# Refining a minibinder against a PaaI family thioesterase

A tryptophan stands out from one strand of this bacterial PaaI family thioesterase, at a site shared with arginines, glutamates and a proline-rich loop. The starting minibinder, 64 residues long, laid its first helix across this surface. Every structure and every effect on binding described here came from computation, with no experimental measurement.

Target sequence: MPRTTGENAMVSYSPPELQPGLRADLAAAIEAMPSSRLIGLRVRGFAPGGVSLLELPMSPQVTFDGRVVQGGVVGMLADYAGVSAASSTLPAGWAASTTAFEVHNLAPAVGERLLAVGQAVQVGKSHAVSTARVWAMLGEDATLVAVATTTCRPFEARR

Starting binder: SLSFNLGDKLKEKLIVIAATSENEDDIREAIEEALKDPENKKELEKAKGMSMEDVIKKIIKALR

In silico complex, binder last:
Amino acid sequence: MPRTTGENAMVSYSPPELQPGLRADLAAAIEAMPSSRLIGLRVRGFAPGGVSLLELPMSPQVTFDGRVVQGGVVGMLADYAGVSAASSTLPAGWAASTTAFEVHNLAPAVGERLLAVGQAVQVGKSHAVSTARVWAMLGEDATLVAVATTTCRPFEARR
Amino acid sequence: SLSFNLGDKLKEKLIVIAATSENEDDIREAIEEALKDPENKKELEKAKGMSMEDVIKKIIKALR
């Protein structure tokens, strides 16, 4: 039967779904980093196609005034999200290290926790590019507080 | 931003949808499908008297 007009009915979009165990080695390695422990960073998980979800619980140590997360810490979370999204598409035992990132802080990061979504845009053998977005969560509200791009280099973490 | 309490897992799913969708129709369809998940039913019960469209509009507004 011929297809009819109705653009949205004919286009398939499947929302990324976090999968238990997908690159659990990477999640554990990220959370074990001293820098992750310093700020309380957690990995919520990865989805196929290079999607990451990271969390930064609010605590006074990440703020500049006891309430607002310092902009560099927001940027650190965004970089982690972007790089880990790209890293999650690599074989087990592989990761990527940041070569550059750019972060734009859009609003004060105030809330109960930050959630960062990373999305791999292109992953090649020698370089990868990702985007990241960071929301501050407060009750039922979410505020987009930062957007970022990251470039990184894949490597095999065998040693 | 007034009427109902979303669970943490649903909020996380909605944030991922917001970050990865390229157009408004994809966002609406993804939210609608997420709200059909049985685990989200008690959150829907808190939205008594609202149409599905009104619930979706409030969720989109809360994600902005």
């Amino acid at each position: 039967m011929p297809r009819t007009t109705g653009e949205n009915a004919m286009v398939s979009y499947s929302p990324p779904e976090l999968q238990p165990g997908l690159r659990a080695d990477l999640a554990a390695a990220i959370e074990a980093m001293p820098s992750s422990r310093l700020i309380g960073l957690r990995v919520r998980g990865f989805a196929p196609g290079g999607v990451s979800l990271l969390e930064l619980p609010m605590s006074p140590q990440v703020t500049f005034d006891g309430r607002v997360v310092q902009g560099g810490v927001v940027g650190m979370l965004a970089d982690y999200a972007g790089v880990s999204a790209a890293s999650s598409t690599l074989p087990a035992g592989w990761a990527a290290s940041t070569t550059a990132f750019e972060v734009h802080n859009l609003a004060p990061a105030v809330g109960e926790r930050l959630l960062a979504v990373g999305q791999a845009v292109q992953v090649g053998k020698s370089h990868a590019v990702s985007t990241a977005r960071v929301w501050a969560m407060l009750g039922e509200d979410a505020t987009l507080v930062a957007v970022a791009t990251t470039t990184c280099r894949p490597f095999e973490a065998r040693r | 931003s007034l009427s109902f309490n979303l669970g943490d897992k649903l909020k996380e799913k909605l944030i991922v949808i917001a970050a990865t969708s390229e157009n408004e129709d994809d966002i609406r369809e993804a939210i609608e499908e997420a709200l059909k998940d049985p685990e989200n039913k008690k959150e829907l019960e808190k939205a008594k008297g609202m149409s599905m469209e009104d619930v979706i509009k409030k969720i989109i507004k809360a994600l902005r």

All replacements were in the binder. Each mutant was built from, and compared with, the baseline, meaning the best design up to that point.

## 1. Ile15→Tyr, Ala19→Ile, Glu29→Tyr

These replacements brought a large predicted loss, and the binder could not be placed reliably. Ile15 had rested against target Trp135 and Met137, and Ala19 against Val117 and Trp135. Bulkier side chains may have overfilled this hydrophobic patch. Glu29 had made no lasting contact.

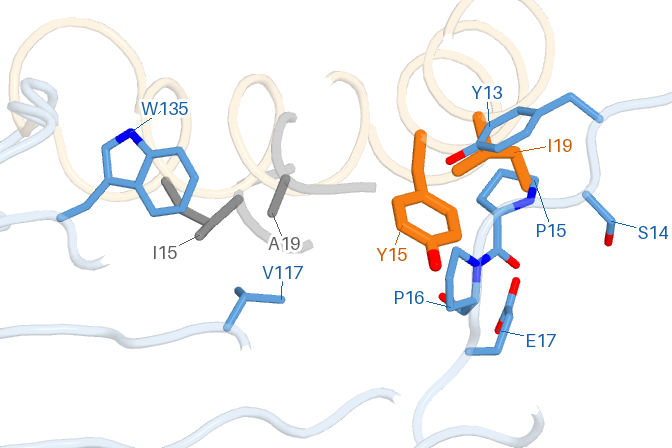
Ile15→Tyr and Ala19→Ile overlaid on the baseline pose near target Val117 and Trp135, with old side chains gray, new ones orange and target residues blue. Dashes in these pictures mark polar contacts in a single prediction; a bond that most other predictions lack is treated as absent in the text.

## 2. Leu6→Ala, Asp8→Ala

The modelled interface deteriorated sharply, leaving no dependable pose. Alanine could not keep Asp8's salt bridge to target Arg113. Leu6 had hydrogen-bonded to target Glu140 through its backbone, so any harm from shortening it was probably indirect.

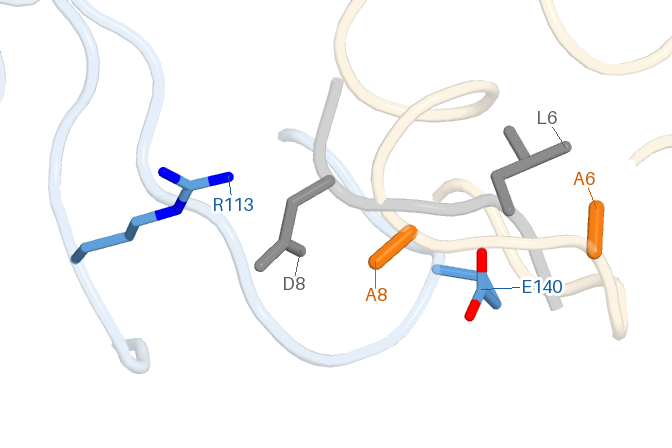
Leu6→Ala and Asp8→Ala overlaid on the baseline pose, with target Arg113 and Glu140.

## 3. Asn5→Pro, Leu6→Phe, Ser21→Gln

A large predicted loss followed, with the binder's position uncertain. Proline lacks a backbone NH and may have distorted the strand that presented Leu6 to target Glu140. Glutamine may also have been too long for Ser21's place against target Tyr13.

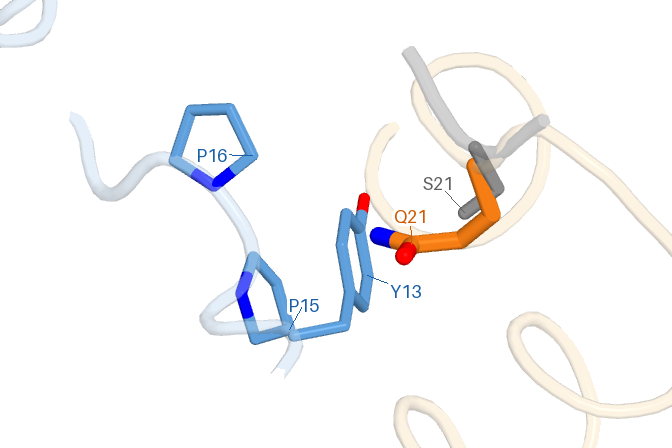
Ser21→Gln overlaid on the baseline pose, with target Tyr13, Pro15 and Pro16.

## 4. Asn5→Lys, Leu63→Phe

This mutant gave a predicted gain and became the baseline. Leu63's backbone hydrogen bond to target Trp135 gave way to Phe63 lying against Met137 and Ala142, a reasonable setting for an aromatic ring. Lys5, like the asparagine, only grazed target Glu140, though its charge may have suited that acidic loop. Either replacement could have been responsible.

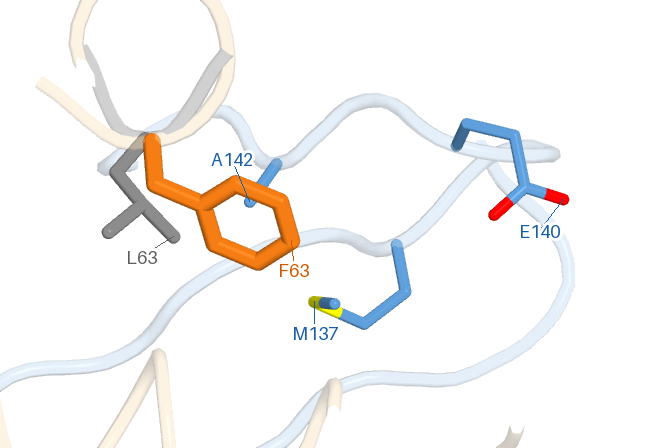
Leu63→Phe with target Met137, Glu140 and Ala142.

## 5. Lys5→Ala, Glu12→Gly

The predicted loss was large, and no trustworthy pose emerged. Glu12 had formed salt bridges with target Arg44 and Arg113 while leaning on Leu53. Glycine offers neither interaction and tends to loosen helices, making it a likelier cause than the peripheral Ala5.

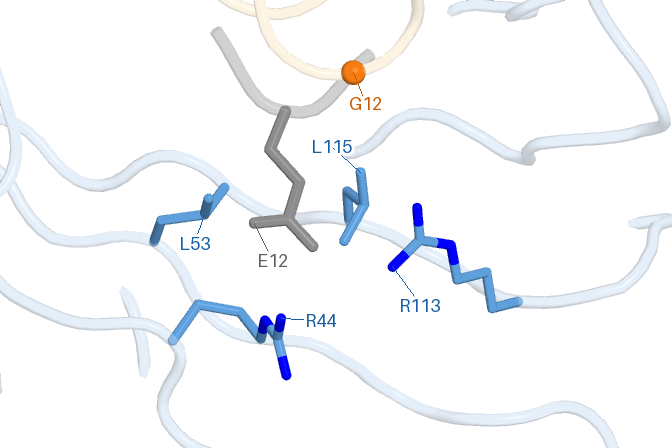
Glu12→Gly overlaid on the baseline pose, with target Arg44, Leu53 and Arg113.

## 6. Glu29→Lys, Phe63→Leu

The modelled interface was essentially unchanged in quality, and the baseline stayed. Leu63 regained its backbone hydrogen bond to target Trp135 in place of the ring's contacts, while position 29 remained uninvolved. Phenylalanine therefore seemed dispensable, at least alongside Lys29.

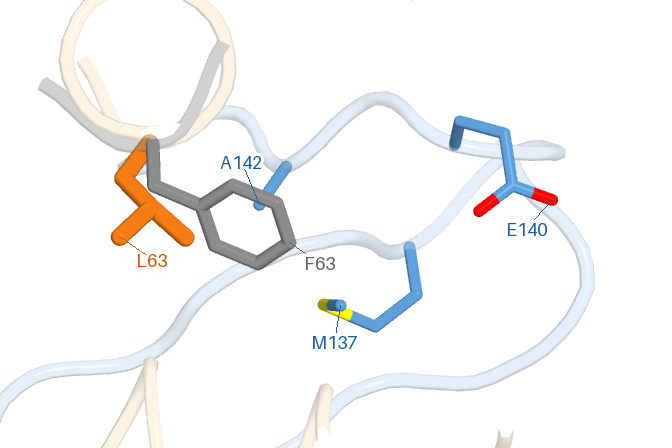
Phe63→Leu with target Met137, Glu140 and Ala142.

## 7. Phe4→Leu, Phe63→Leu

This pair produced a predicted loss. Leu63 now only brushed target Trp135 and Ala142, and binder Ala62 lost its backbone hydrogen bond to Ala142. The binder's N-terminus shifted its contacts from target Glu140 to Asp141. Since Leu63 had just been tolerated, Phe4 may have helped position the termini, despite scarcely meeting the target.

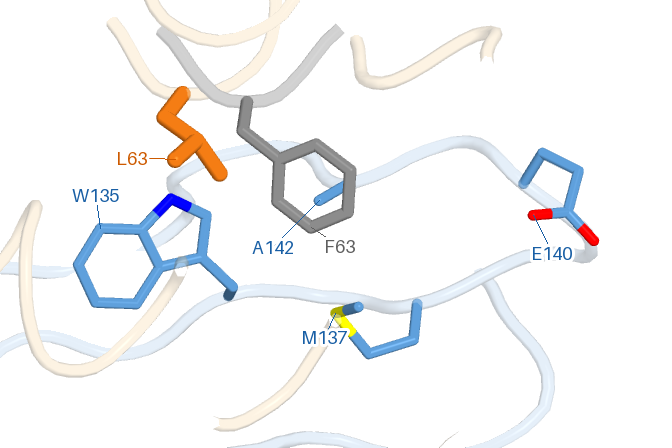
Phe63→Leu with target Trp135, Met137 and Ala142.

## 8. Asp8→Ile, Ala18→Glu, Ser21→Gly

The modelled interface deteriorated severely, and the pose became unreliable. Isoleucine put a nonpolar group beside target Arg113, glutamate put a charge where Ala18 had met Trp135, and glycine removed the side chain facing Tyr13. Any of these mismatches could have contributed.

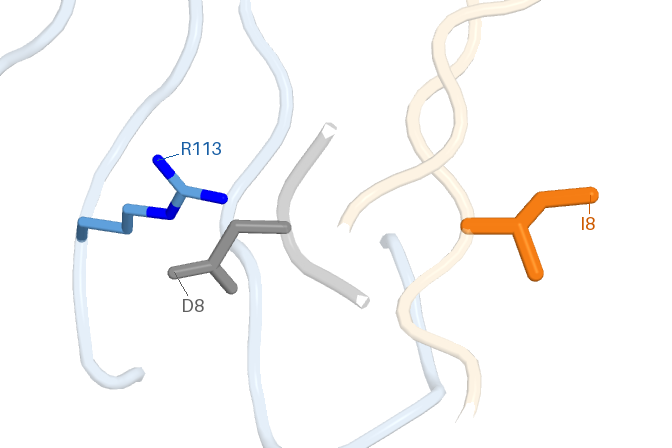
Asp8→Ile overlaid on the baseline pose, with target Arg113.

## 9. Lys5→Gln, Asp26→Asn

The result was a large predicted loss, with no convincing placement. Asp26, in the second helix, had lain against target Tyr13, and Lys5 had skimmed Glu140. Both replacements removed a charge with little change in size, and the contacts do not explain so strong an effect.

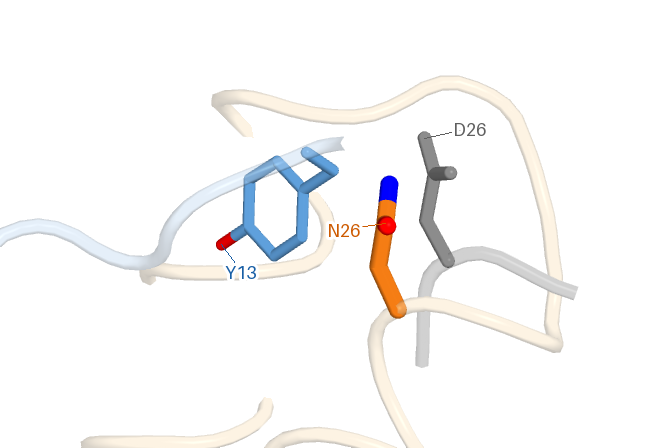
Asp26→Asn overlaid on the baseline pose, with target Tyr13.

## 10. Phe4→Glu, Leu6→Val, Ala62→Ser

Here the modelled interface deteriorated greatly. Positions 4 and 6 disengaged from target Glu140, possibly repelled through the new glutamate, and Ser62 lacked the backbone hydrogen bond to Ala142. A new salt bridge from binder Lys58 to target Asp141 did not compensate.

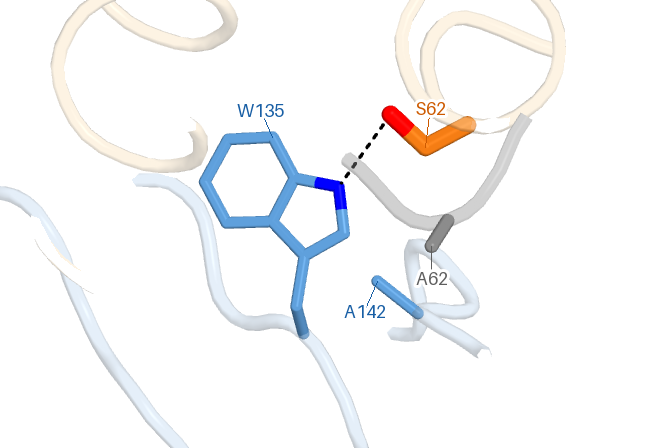
Ala62→Ser, with the old binder laid onto the new pose, near target Trp135 and Ala142.

## 11. Leu6→Ser, Ser21→Ile

A large predicted loss left the binding arrangement unresolved. Serine removed hydrophobic bulk that may have supported the strand beside target Glu140. At position 21, branched isoleucine may have crowded target Tyr13.

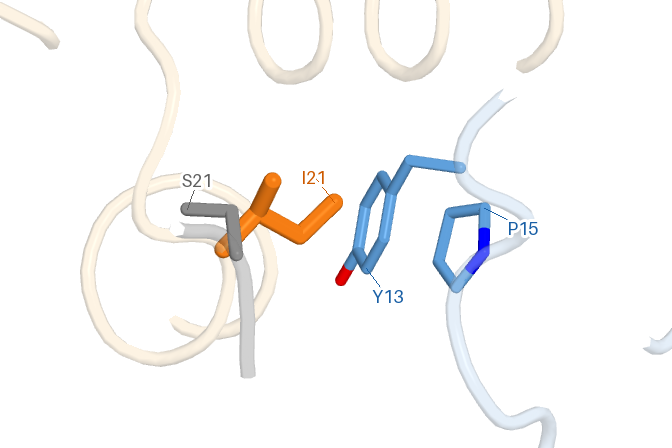
Ser21→Ile overlaid on the baseline pose, with target Tyr13 and Pro15.

## 12. Ser1→Leu, Glu12→Lys, Val16→Glu

The mutant suffered a large predicted loss and had no credible pose. Lys12 reversed the charge facing target Arg44 and Arg113, probably turning attraction into repulsion. Glu16 introduced a charge where valine had touched nonpolar target Pro16. Ser1 had been marginal, just reaching target Asp141.

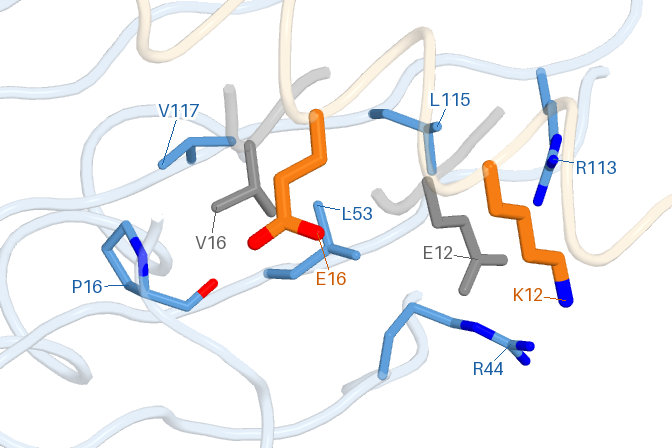
Glu12→Lys and Val16→Glu overlaid on the baseline pose, with target Pro16, Arg44, Leu53 and Arg113.

## 13. Val16→Phe, Asp26→Gly

The modelled interface deteriorated drastically, with no settled placement. Phenylalanine kept position 16 hydrophobic but may have been too big beside target Pro16. Glycine removed Asp26's side chain from target Tyr13 and may have weakened the second helix.

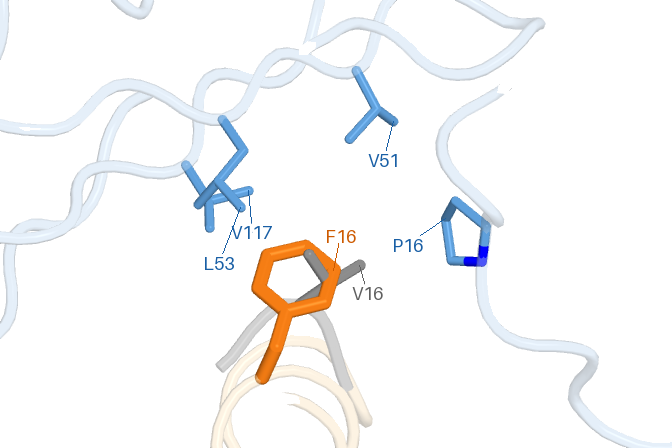
Val16→Phe overlaid on the baseline pose, with target Pro16, Val51, Leu53 and Val117.

## 14. Thr20→Val, Glu29→Gln, Ala62→Glu

These changes gave a predicted loss. Valine kept threonine's contacts with target Pro16 and Gln119 and added Val51, but the hydrogen bond to Tyr13 disappeared. Gln29 reached that tyrosine, while Glu62 lost the backbone link to target Ala142. The missing hydrogen bonds plausibly outweighed the new contacts.

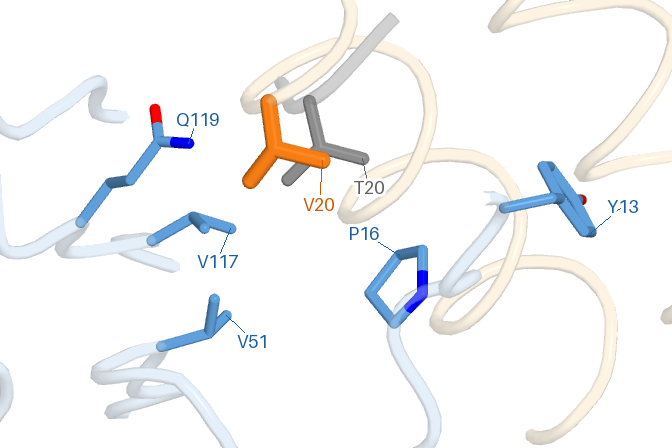
Thr20→Val with target Tyr13, Pro16, Val51 and Gln119.

## 15. Leu6→Phe, Glu45→Lys

The modelled interface deteriorated. Phe6 preserved the backbone hydrogen bond to target Glu140, and position 45 stayed clear of the target. Binder Ala62 nevertheless lost its bond to target Ala142, suggesting an indirect shift within the binder.

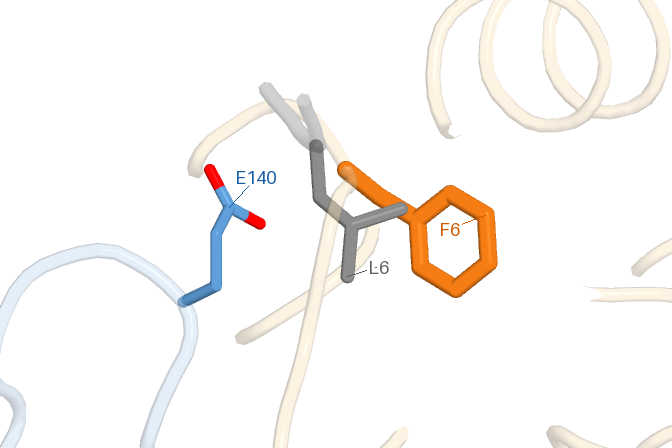
Leu6→Phe with target Glu140.

## 16. Lys13→Asn, Ala19→Ile

The outcome was a large predicted loss, with the pose in doubt. Asparagine could not maintain Lys13's salt bridge to target Glu17. Ala19 had nestled against target Val117 and Trp135, its backbone bonded to Arg133. As in mutant 1, isoleucine may have been too bulky, though it was never tested alone.

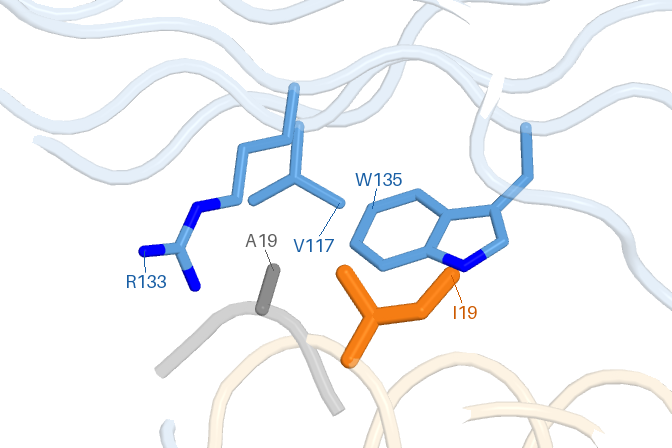
Ala19→Ile overlaid on the baseline pose, with target Val117, Arg133 and Trp135.

## 17. Leu2→Met, Asp8→Lys, Glu29→Lys

The modelled interface improved, and all three replacements entered the baseline. Lys8 exchanged the salt bridge with target Arg113 for one with Glu55, and lay along Arg113 despite the nearby positive charges of that residue and Arg44. Position 8 evidently did not need an acid. Met2 touched target Glu140 as leucine had, and Lys29 found no partner, making Lys8 the likeliest, though unproven, contributor.

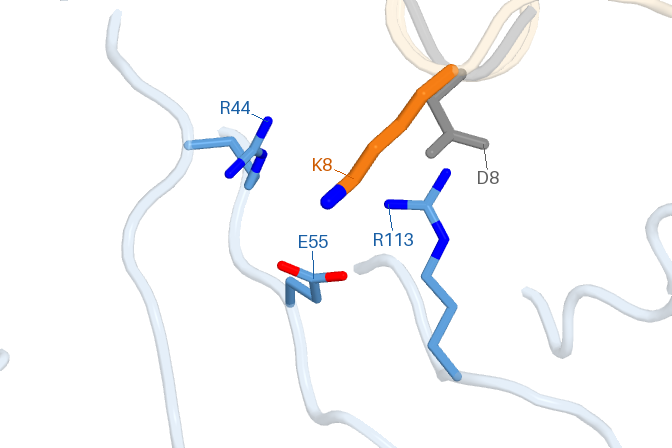
Asp8→Lys with target Arg44, Glu55 and Arg113.

## 18. Lys5→Tyr, Ala62→Met

A predicted loss resulted. Met62 touched target Glu140 but gave up alanine's contact with Asp141 and backbone bond to Ala142. Binder Ile15 and Ala18 also parted from target Met137 and Trp135, respectively. With Tyr5 still peripheral, the longer methionine may have pried the surfaces apart.

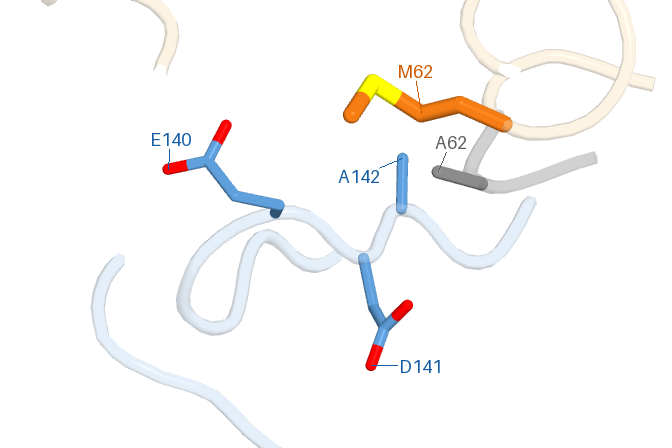
Ala62→Met with target Glu140, Asp141 and Ala142.

## 19. Lys8→His, Lys13→Arg

This mutant yielded a predicted gain and became the baseline. His8 stayed against target Arg113 and hydrogen-bonded to it through the binder backbone. The Glu55 salt bridge was gone, but mostly neutral histidine probably eased repulsion from the arginines. Arg13 kept the salt bridge to target Glu17, lay along that residue and added a hydrogen bond to the backbone of Pro16. The two effects were not separated.

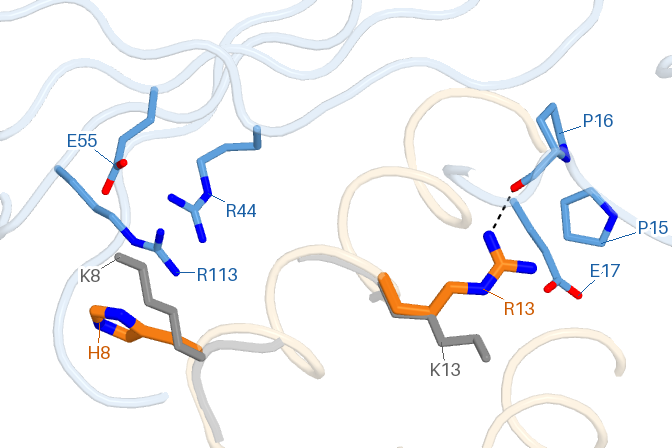
Lys8→His and Lys13→Arg with target Pro16, Glu17, Arg44, Glu55 and Arg113.

## What the target wants

Mutant 19 was the best design, with a confidently modelled interface and a large predicted gain over the start. It carried Leu2→Met, Asn5→Lys, Asp8→His, Lys13→Arg, Glu29→Lys and Leu63→Phe.

Final binder: SMSFKLGHKLKERLIVIAATSENEDDIRKAIEEALKDPENKKELEKAKGMSMEDVIKKIIKAFR

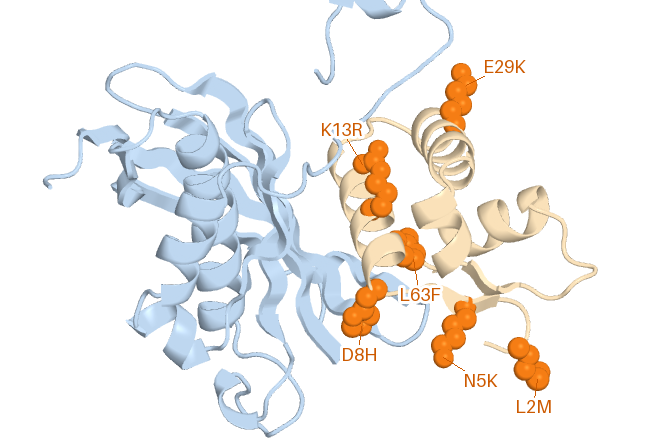
The final complex, with the target pale blue, the binder pale orange and side chains that differ from the start as orange spheres.

Because replacements came in groups, preferences at single positions are inferences. The predictions favored a first helix with compact hydrophobic residues, Ile15, Val16 and Ala19, covering target Trp135, Met137, Val117, Leu53 and Pro16. Around them, they favored complementary charges: binder Glu12 for target Arg44 and Arg113, Lys11 for Glu140, and Arg13 for Glu17. Histidine suited position 8, beside target Arg113.

At the edges, the models favored small polar binder residues at 20, 21 and 26 around target Tyr13. Binder Leu6 and Ala62 supplied backbone hydrogen bonds to target Glu140 and Ala142, while position 63 accepted phenylalanine or leucine. The predictions argued against extra bulk at 15, 16, 19 or 62, charges on the hydrophobic face, and removing or reversing the charge of Glu12.